Engineer: Our target is a LAGLIDADG domain-containing homing endonuclease from the Parcubacteria group: MSAKQWNLAGTKATRLLQIISNKELALFGAALYWAEGSKRDFNFSNTDPAMITVFLKILRKIFNVQNDNIKISIRIYENLNQKACLRFWSKTTGIKLGRNTSINILRGSKYGKLQYGMCRIRVKRGGMLLKEFHAINKRISELI

The starting antibody Fv is: VH: EVQLVESGGGLVQPGGSLRLSCAASEFTISDYEMSWVRQAPGKGLEWVSVISTSDNTDYADSVKGRFTISRDSSKNTLYLQMNSLRAEDTAVYYCARELPFVTFAYWGQGTLVTVSS VL: DIQMTQPPSPLFASVGDRVTITCRASQSVSIWLAWYQQKPGKAPKLLIYKASSLQSGVPSRFSGSGSETEFTLTISSLQPDDFATYYCQQDKNLFDTFGQGTKVEIK

Folding the sequences together gives this model.
């Protein structure tokens, strides 16, 4: 993709989104959960730290989820440095991670470019939050 | 040019308390992971505690609940508060700067803590 | 916890000798292993990280090899400055565990 196409896309995005409202953030969070969230329990997972950061900001700001109610675990390949992965995701999430953090070790013959693995977000008593996201996504389908 | 200078060691009785300091120069201490590593006389190295750039702290089981690591960015200084000291805590205490994947490239010269009646 | 085991000290050697020091981990640490040199009254000095990467300023006669559970530090031609104690240390998890050390003494 050429530098000119990237510049044009950036200009269009800036014109579209000069300010982002709480409603727009709620919609974006619900859409992210639709794509990357688990259906039965509140569980959001991704390897992209920017997506994790944005999703957590939405949970904190729009849905008033307190850090004490956010549970972080990571999934990493067995050859990765566990300490480095914990440090990376702790900085990304703003949540202290350490010896009591759940680490899921991934085995297998196939390798991706997952330098710090995957971050998994769960919320204590997250069943209502799950229902809220489902309801938002259903309402969008009804209105379109 | 990077320097780490420990201080605050000395003689203390069992059950006592002591606070170690590690003054950093030529770098900002809050930009790096910092650890305490100790060495009992004639013995090997033992990792004690770490504080990350995000203020995550971890401790060796032998000191957990008794020692507290902290830092003061305005003084560019790392601390180790040692409570309920035991004879087996007798050691030279080093502070060390840690980098991911490199581990401890920079060390202070150490400060001696002696826990004895 | 991951335990790091080094052979008994001392290891006697002469200037010019090829010296090898081994380190065994109780479970795999992949390549996340470092080697340190320490002289009496001095702080440890980092020699090798990531099992085989030479730290800046360390003479090229030092090399590291191995992975998983078995690691070796090699001094290709021992110099007078190399009589010291050598520690391995795993860096895979939160508990930066050190070996007991191997002292290299003059024969």
């Amino acid at each position: 993709m050429s530098a000119k196409q990237w510049n044009l896309a950036g200009t269009k995005a800036t014109r579209l989104l000069q300010i982002i409202s709480n409603k727009e953030l709620a919609l974006f969070g619900a859409a992210l959960y639709w794509a990357e969230g688990s259906k039965r329990d509140f569980n959001f997972s991704n390897t992209d730290p920017a997506m994790i950061t944005v999703f957590l900001k939405i949970l904190r700001k729009i849905f008033n989820v307190q850090n004490d109610n956010i549970k972080i675990s990571i999934r990493i390949y067995e050859n990765l440095n566990q300490k480095a992965c914990l440090r990376f995701w702790s900085k990304t999430t703003g949540i202290k991670l350490g010896r009591n953090t759940s680490i899921n070790i991934l085995r297998g013959s196939k390798y991706g470019k997952l330098q710090y693995g995957m971050c998994r977000i769960r919320v204590k008593r997250g069943g209502m939050l799950l229902k809220e996201f489902h309801a938002i996504n259903k309402r969008i389908s009804e209105l379109i | 040019e990077v320097q780490l200078v420990e201080s605050g060691g000395g003689l203390v009785q069992p059950g006592g308390s002591l606070r170690l300091s590690c003054a950093a120069s030529e770098f900002t201490i809050s930009d790096y992971e910092m650890s305490w590593v100790r060495q009992a006389p004639g013995k090997g190295l033992e990792w004690v505690s770490v504080i990350s750039t995000s203020d995550n702290t971890d401790y060796a089981d032998s000191v957990k609940g008794r020692f507290t690591i902290s830092r003061d960015s305005s003084k560019n200084t790392l601390y180790l508060q040692m409570n309920s000291l035991r004879a087996e805590d007798t050691a030279v205490y080093y502070c060390a700067r840690e980098l991911p994947f490199v581990t401890f490239a920079y060390w202070g010269q150490g400060t001696l803590v002696t826990v004895s009646s | 916890d991951i335990q790091m085991t080094q052979p008994p000290s001392p290891l006697f050697a002469s200037v010019g000798d090829r010296v090898t020091i081994t380190c065994r981990a109780s479970q795999s640490v992949s390549i996340w292993l470092a080697w340190y040199q320490q002289k009496p009254g001095k702080a440890p000095k980092l020699l090798i990280y990531k099992a085989s990467s030479l730290q800046s300023g360390v003479p090229s006669r030092f090399s590291g090899s191995g992975s998983e559970t078995e690691f070796t530090l090699t001094i290709s031609s021992l110099q007078p400055d190399d009589f010291a104690t050598y520690y391995c240390q795993q860096d895979k998890n939160l508990f930066d565990t050190f070996g007991q050390g191997t002292k290299v003494e003059i024969k």

How does it sit?

Analyst: Structures and binding outcomes here are all computed, not measured. Numbering is sequential along each chain, and residues without a chain label are the target's. The Fv covers a basic helix and its flanking loops. Heavy-chain E98 and light-chain D91 and D96 form salt bridges with K83, while heavy-chain E33 pairs with R87. The light chain meets E78 through Q82, and heavy-chain CDR-H2 reaches S90 and K96.

Engineer: The first step is heavy-chain V50D + heavy-chain N56Q + light-chain L94Q. The valine grazes R87, the asparagine hydrogen-bonds to S90 and touches K96, and the leucine rests on K83, L86 and G98. Any predicted binding penalty?

Analyst: Yes, a large one, with no reliable pose. Making two greasy positions polar may be costly, but no single swap can be blamed.

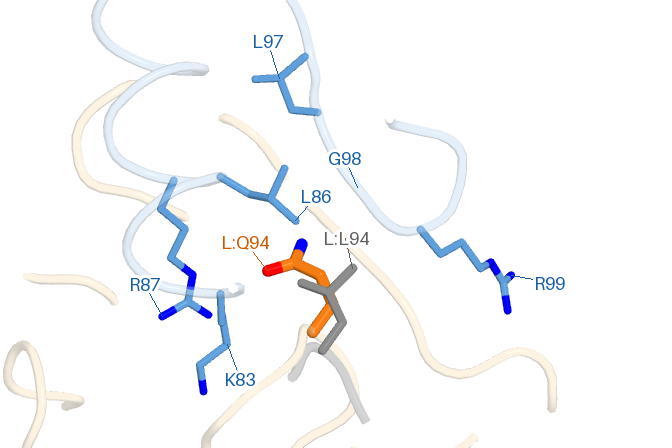
Light-chain L94Q near target K83, L86 and G98, with the old side chain gray, the new one orange and target residues blue. Here and below, any dashes link polar atoms that lie close in one sampled model; the discussion ignores those that don't recur across predictions.

Engineer: Light-chain D91 bonds to N81 through its backbone and pairs with K83. Might the D91E variant be expected to bind more poorly?

Analyst: Yes, poorer binding is expected. The backbone bond survives, but the salt bridge goes. The charge is unchanged, so the longer side chain probably fits badly.

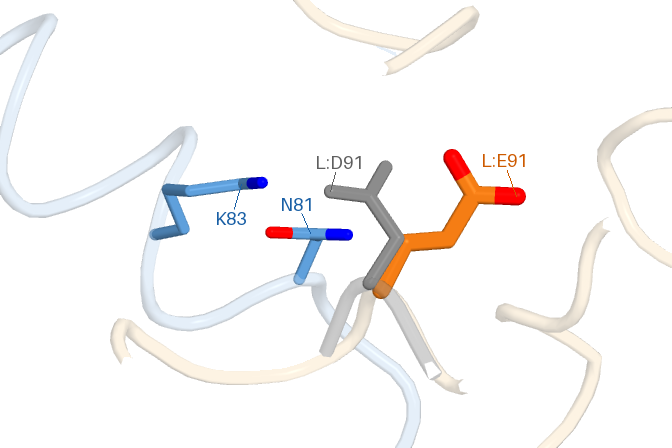
Light-chain D91E with target N81 and K83.

Engineer: Take heavy-chain N56F + light-chain K92Y. The asparagine meets S90 and K96; the lysine lies against Q82 and bonds to the backbones of E78, Q82 and K83. Hypothetically, is binding worse or better?

Analyst: Better, by prediction, so this becomes the incumbent. The phenylalanine spreads over S90, G94, I95 and K96, and heavy-chain T57 gains a backbone bond to K96. The tyrosine keeps the lysine's bonds and adds one to Q82. Either ring could be helping.

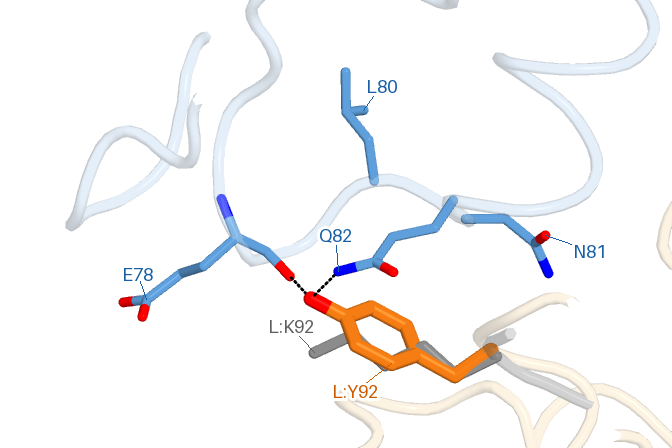
Light-chain K92Y with target E78, N81 and Q82.

Engineer: Now heavy-chain E33D + heavy-chain F56D + light-chain D91N. These touch R87, the S90 to K96 patch, and N81 and K83, respectively. Does the modelled variant hold on as well?

Analyst: Yes, about as well, and the incumbent stays. Heavy-chain D33 still pairs with R87, as heavy-chain E98 now does, and heavy-chain D56 bonds to S90. Light-chain N91 keeps only the backbone bond. Gains and losses may cancel.

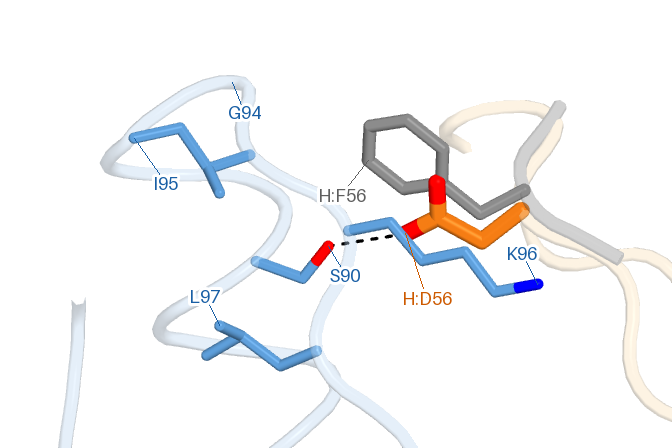
Heavy-chain F56D with target S90, I95 and K96.

Engineer: Light-chain W32 lies against L80 and N81 and bonds to the N79 backbone. How does W32E change predicted affinity?

Analyst: It probably lowers it sharply, and no dependable pose emerges. Glutamate likely cannot replace the broad ring against this loop.

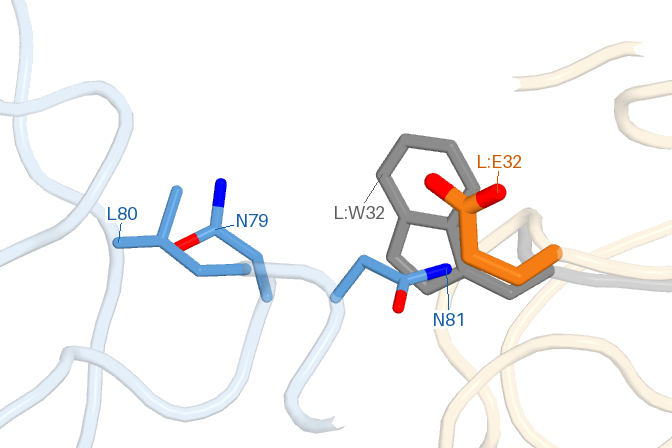
Light-chain W32E, overlaid on the earlier pose, with target N79, L80 and N81.

Engineer: Light-chain S30 touches N79 and bonds to its backbone. Any computed penalty from S30R?

Analyst: None, and no bonus either, so it isn't kept. The arginine pairs with E78, and heavy-chain E98 with R87, but light-chain W32 and Y92 lose their bonds to the N79 and E78 backbones. It looks like an even trade.

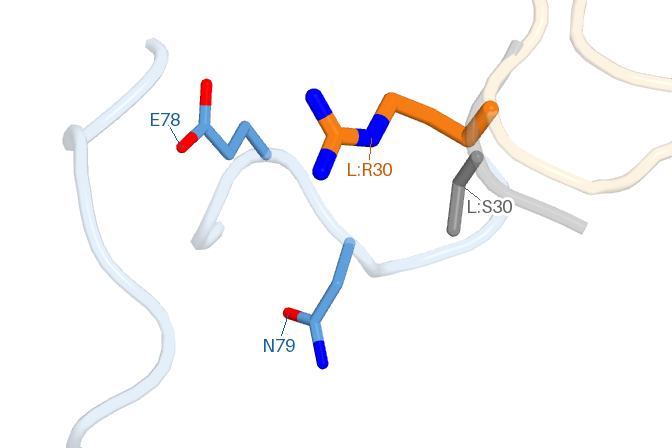
Light-chain S30R with target E78 and N79.

Engineer: Consider heavy-chain E98K + light-chain W32F + light-chain Y92K. The glutamate pairs with K83, and the rings line E78 through K83. Should we expect poorer binding?

Analyst: Yes, far poorer, with no trustworthy pose predicted. A lysine facing K83 should be repelled, though both rings change too, so the cause is uncertain.

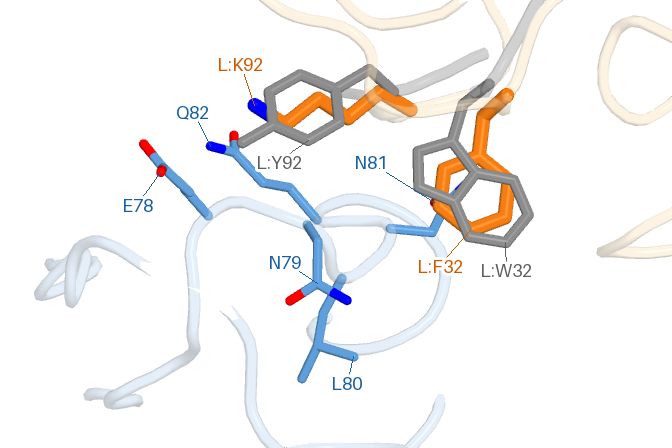
Light-chain Y92K + W32F, overlaid on the earlier pose, with target E78 through Q82.

Engineer: What about heavy-chain F56Y + light-chain S30T + light-chain L94V? The phenylalanine covers S90 and G94 through K96, the serine meets N79, and the leucine touches K83, L86, G98 and R99. Worse or better, hypothetically?

Analyst: Much worse in the prediction. The tyrosine shifts toward R87 and K96 through R99, the threonine only skims the loop, and the valine loses K83 and L86. Heavy-chain T57 loses its bond too. Small chemical changes seem to add up to a disturbed fit.

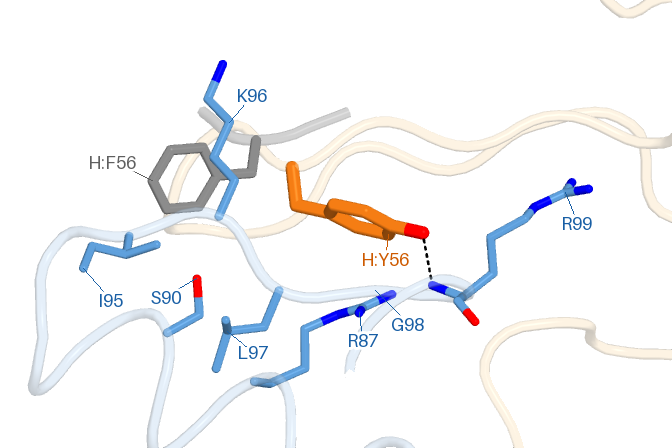
Heavy-chain F56Y with target R87, S90 and K96 through R99.

Engineer: Heavy-chain E98 pairs with K83. With E98F alone, is the predicted hold as good?

Analyst: No, it holds on less well. The ring touches K83, but that salt bridge disappears, as does the one from light-chain D91. Packing apparently cannot replace the charge.

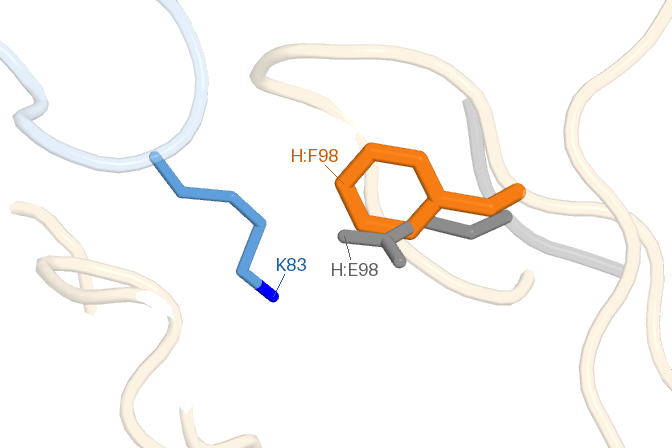
Heavy-chain E98F with target K83.

Engineer: Next is light-chain S30K + D91N + N93Y. The serine meets N79, the aspartate N81 and K83, and the asparagine just brushes Q82 and K83. How does affinity change?

Analyst: It is predicted to rise, and all three swaps enter the incumbent. Light-chain Y93 settles against Q82 and light-chain Y92 against N81, while light-chain K30 hardly reaches E78. The added packing may outweigh losing a K83 salt bridge and the backbone bonds to E78, N79 and Q82, but no swap is isolated.

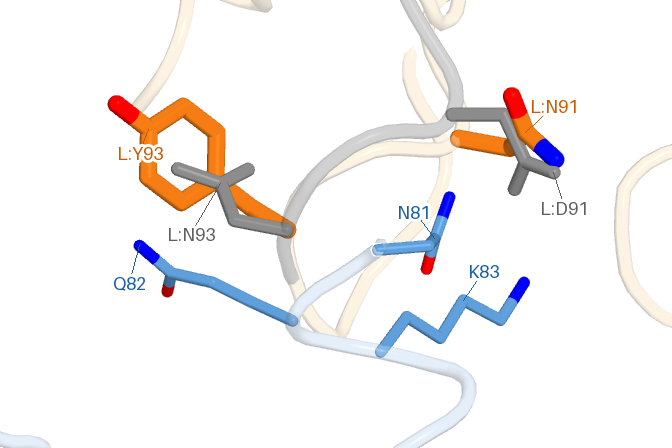
Light-chain D91N + N93Y with target N81, Q82 and K83.

Engineer: Both old residues in heavy-chain E98I + light-chain D96E pair with K83. Any modelled penalty?

Analyst: Yes, a penalty. The isoleucine scarcely meets K83, although light-chain E96 keeps its bridge and heavy-chain E33 adds one. Losing the acid at heavy-chain 98 is the likely cause, given E98F.

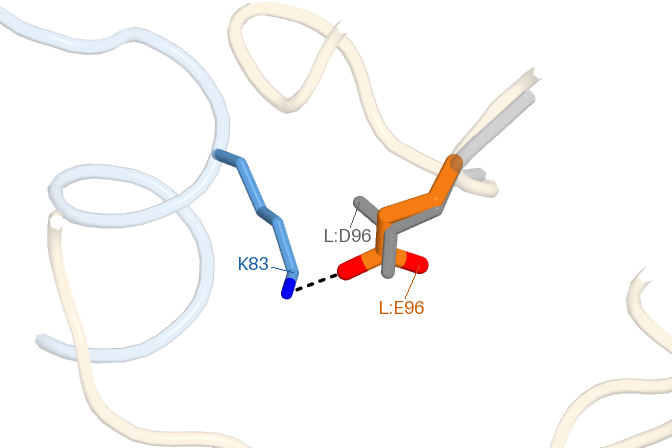
Light-chain D96E with target K83.

Engineer: In light-chain N91Q + Y92R + L94I, the asparagine bonds to N81, the tyrosine meets N81 through K83, and the leucine touches L86 and G98. Might binding be poorer?

Analyst: Yes, it is expected to be. The glutamine and isoleucine keep those contacts. The arginine makes backbone bonds but loses the ring's packing on N81 and Q82. That loss, or extra length at light-chain 91 again, could explain it.

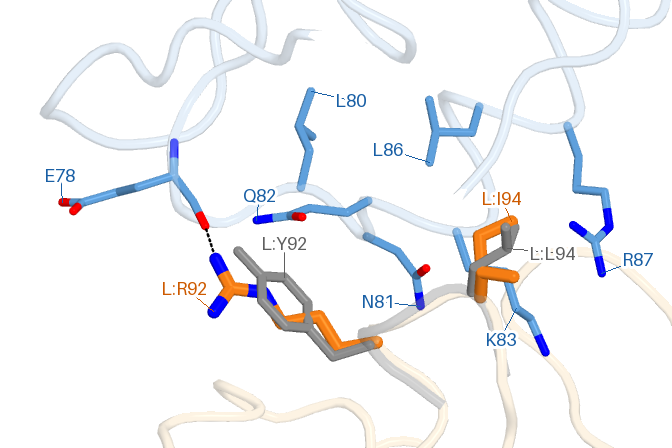
Light-chain Y92R + L94I with target N81, Q82, K83 and L86.

Engineer: For heavy-chain T57Q + light-chain D96Y, the threonine has a backbone bond to K96 and the aspartate pairs with K83. Would binding be worse or better?

Analyst: Worse, as modelled. The glutamine keeps the backbone bond, while the tyrosine touches and hydrogen-bonds to K83. Losing that acid plausibly hurts, despite new bridges from heavy-chain E33 to K83 and heavy-chain D58 to R87.

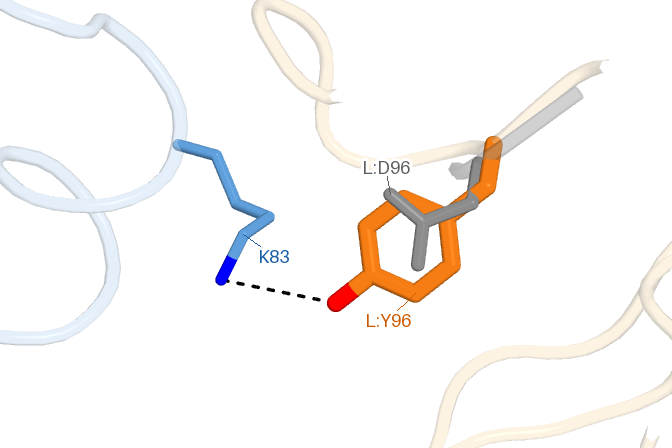
Light-chain D96Y with target K83.

Engineer: Heavy-chain D58 forms a salt bridge with K96. Does D58W hold on as well in the prediction?

Analyst: Yes, and even better, making it the incumbent. The tryptophan lies against R87, S90 and K96 and bonds to the L97 backbone. Heavy-chain V50 and S54 now press on R87 and K91, and light-chain K30 pairs with E78. Broad contact with long basic side chains seems worth more here than one salt bridge.

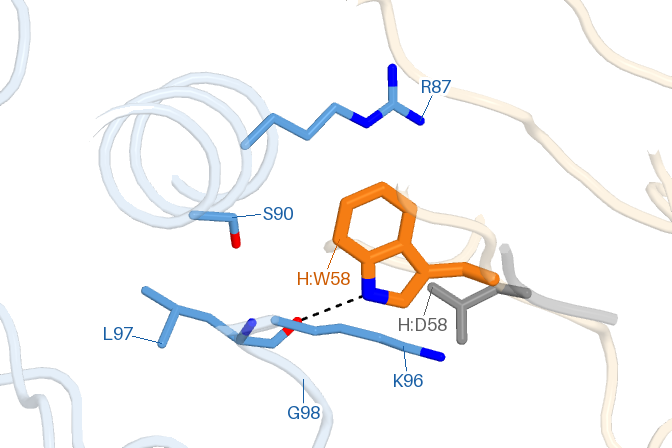
Heavy-chain D58W with target R87, S90, K96 and L97.

Engineer: Heavy-chain L99 has no lasting target contact. How does L99K change computed affinity?

Analyst: It probably leaves it unchanged, so the incumbent stands. The lysine makes no stable contact either, which likely spares it from repulsion.

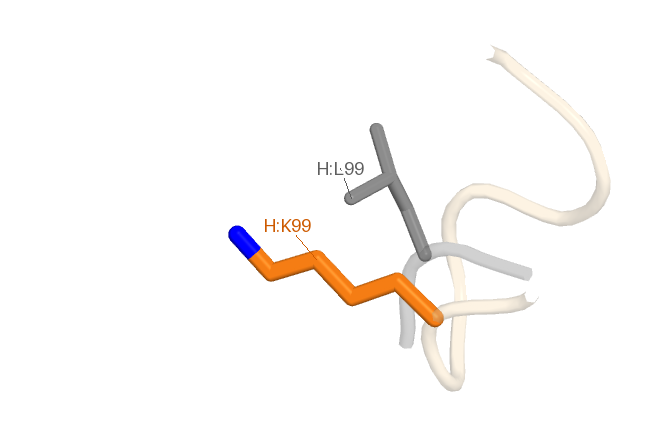
Heavy-chain L99K, with no target residue close enough to draw.

Engineer: Take heavy-chain F101P + light-chain I31G. The phenylalanine touches N81 and A84, and the isoleucine has no consistent contact. Any predicted penalty?

Analyst: None, and no bonus either; neither swap is kept. Neither new residue engages the target, and the contacts don't explain why losing the ring is tolerated.

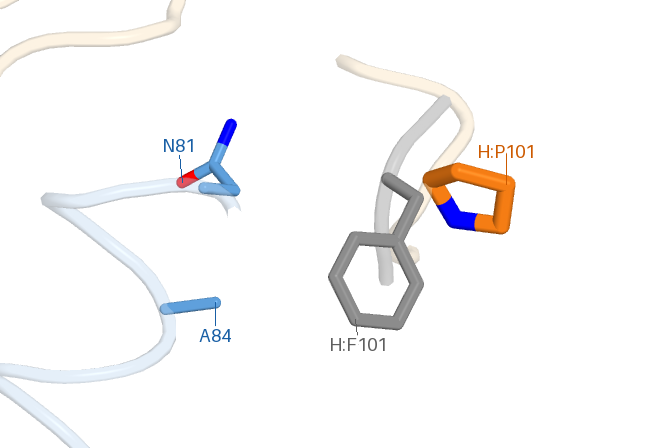
Heavy-chain F101P with target N81 and A84.

Engineer: Which design comes out best overall?

Analyst: The incumbent, carrying heavy-chain N56F + D58W and light-chain S30K + D91N + K92Y + N93Y. It has a confidently modelled interface and is predicted to bind far better than the start: VH: EVQLVESGGGLVQPGGSLRLSCAASEFTISDYEMSWVRQAPGKGLEWVSVISTSDFTWYADSVKGRFTISRDSSKNTLYLQMNSLRAEDTAVYYCARELPFVTFAYWGQGTLVTVSS VL: DIQMTQPPSPLFASVGDRVTITCRASQSVKIWLAWYQQKPGKAPKLLIYKASSLQSGVPSRFSGSGSETEFTLTISSLQPDDFATYYCQQNYYLFDTFGQGTKVEIK

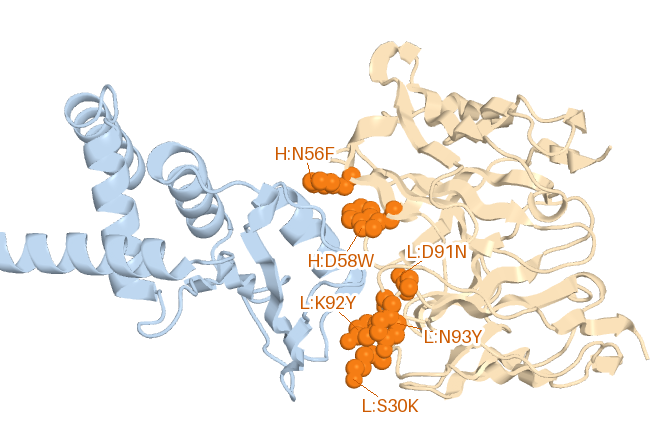
The final complex, with the target pale blue, the binder pale orange and side chains that differ from the start as orange spheres.

Engineer: So what does this target want?

Analyst: The predictions favor acids around K83 and R87, with aromatic rings on either side. Keep heavy-chain E98 and light-chain D96 facing K83, and an acid at heavy-chain 33 for R87. Tryptophan suits heavy-chain 58, between R87, S90 and K96, and light-chain 32, against N81. Tyrosines at light-chain 92 and 93, phenylalanine at heavy-chain 56 and leucine at light-chain 94 also feature, though their evidence comes from combined swaps.

Light-chain 91 appears to need a short side chain more than a charge. Avoid lengthening it, putting an acid at light-chain 32, or replacing the acid at heavy-chain 98 with a hydrophobic or basic residue.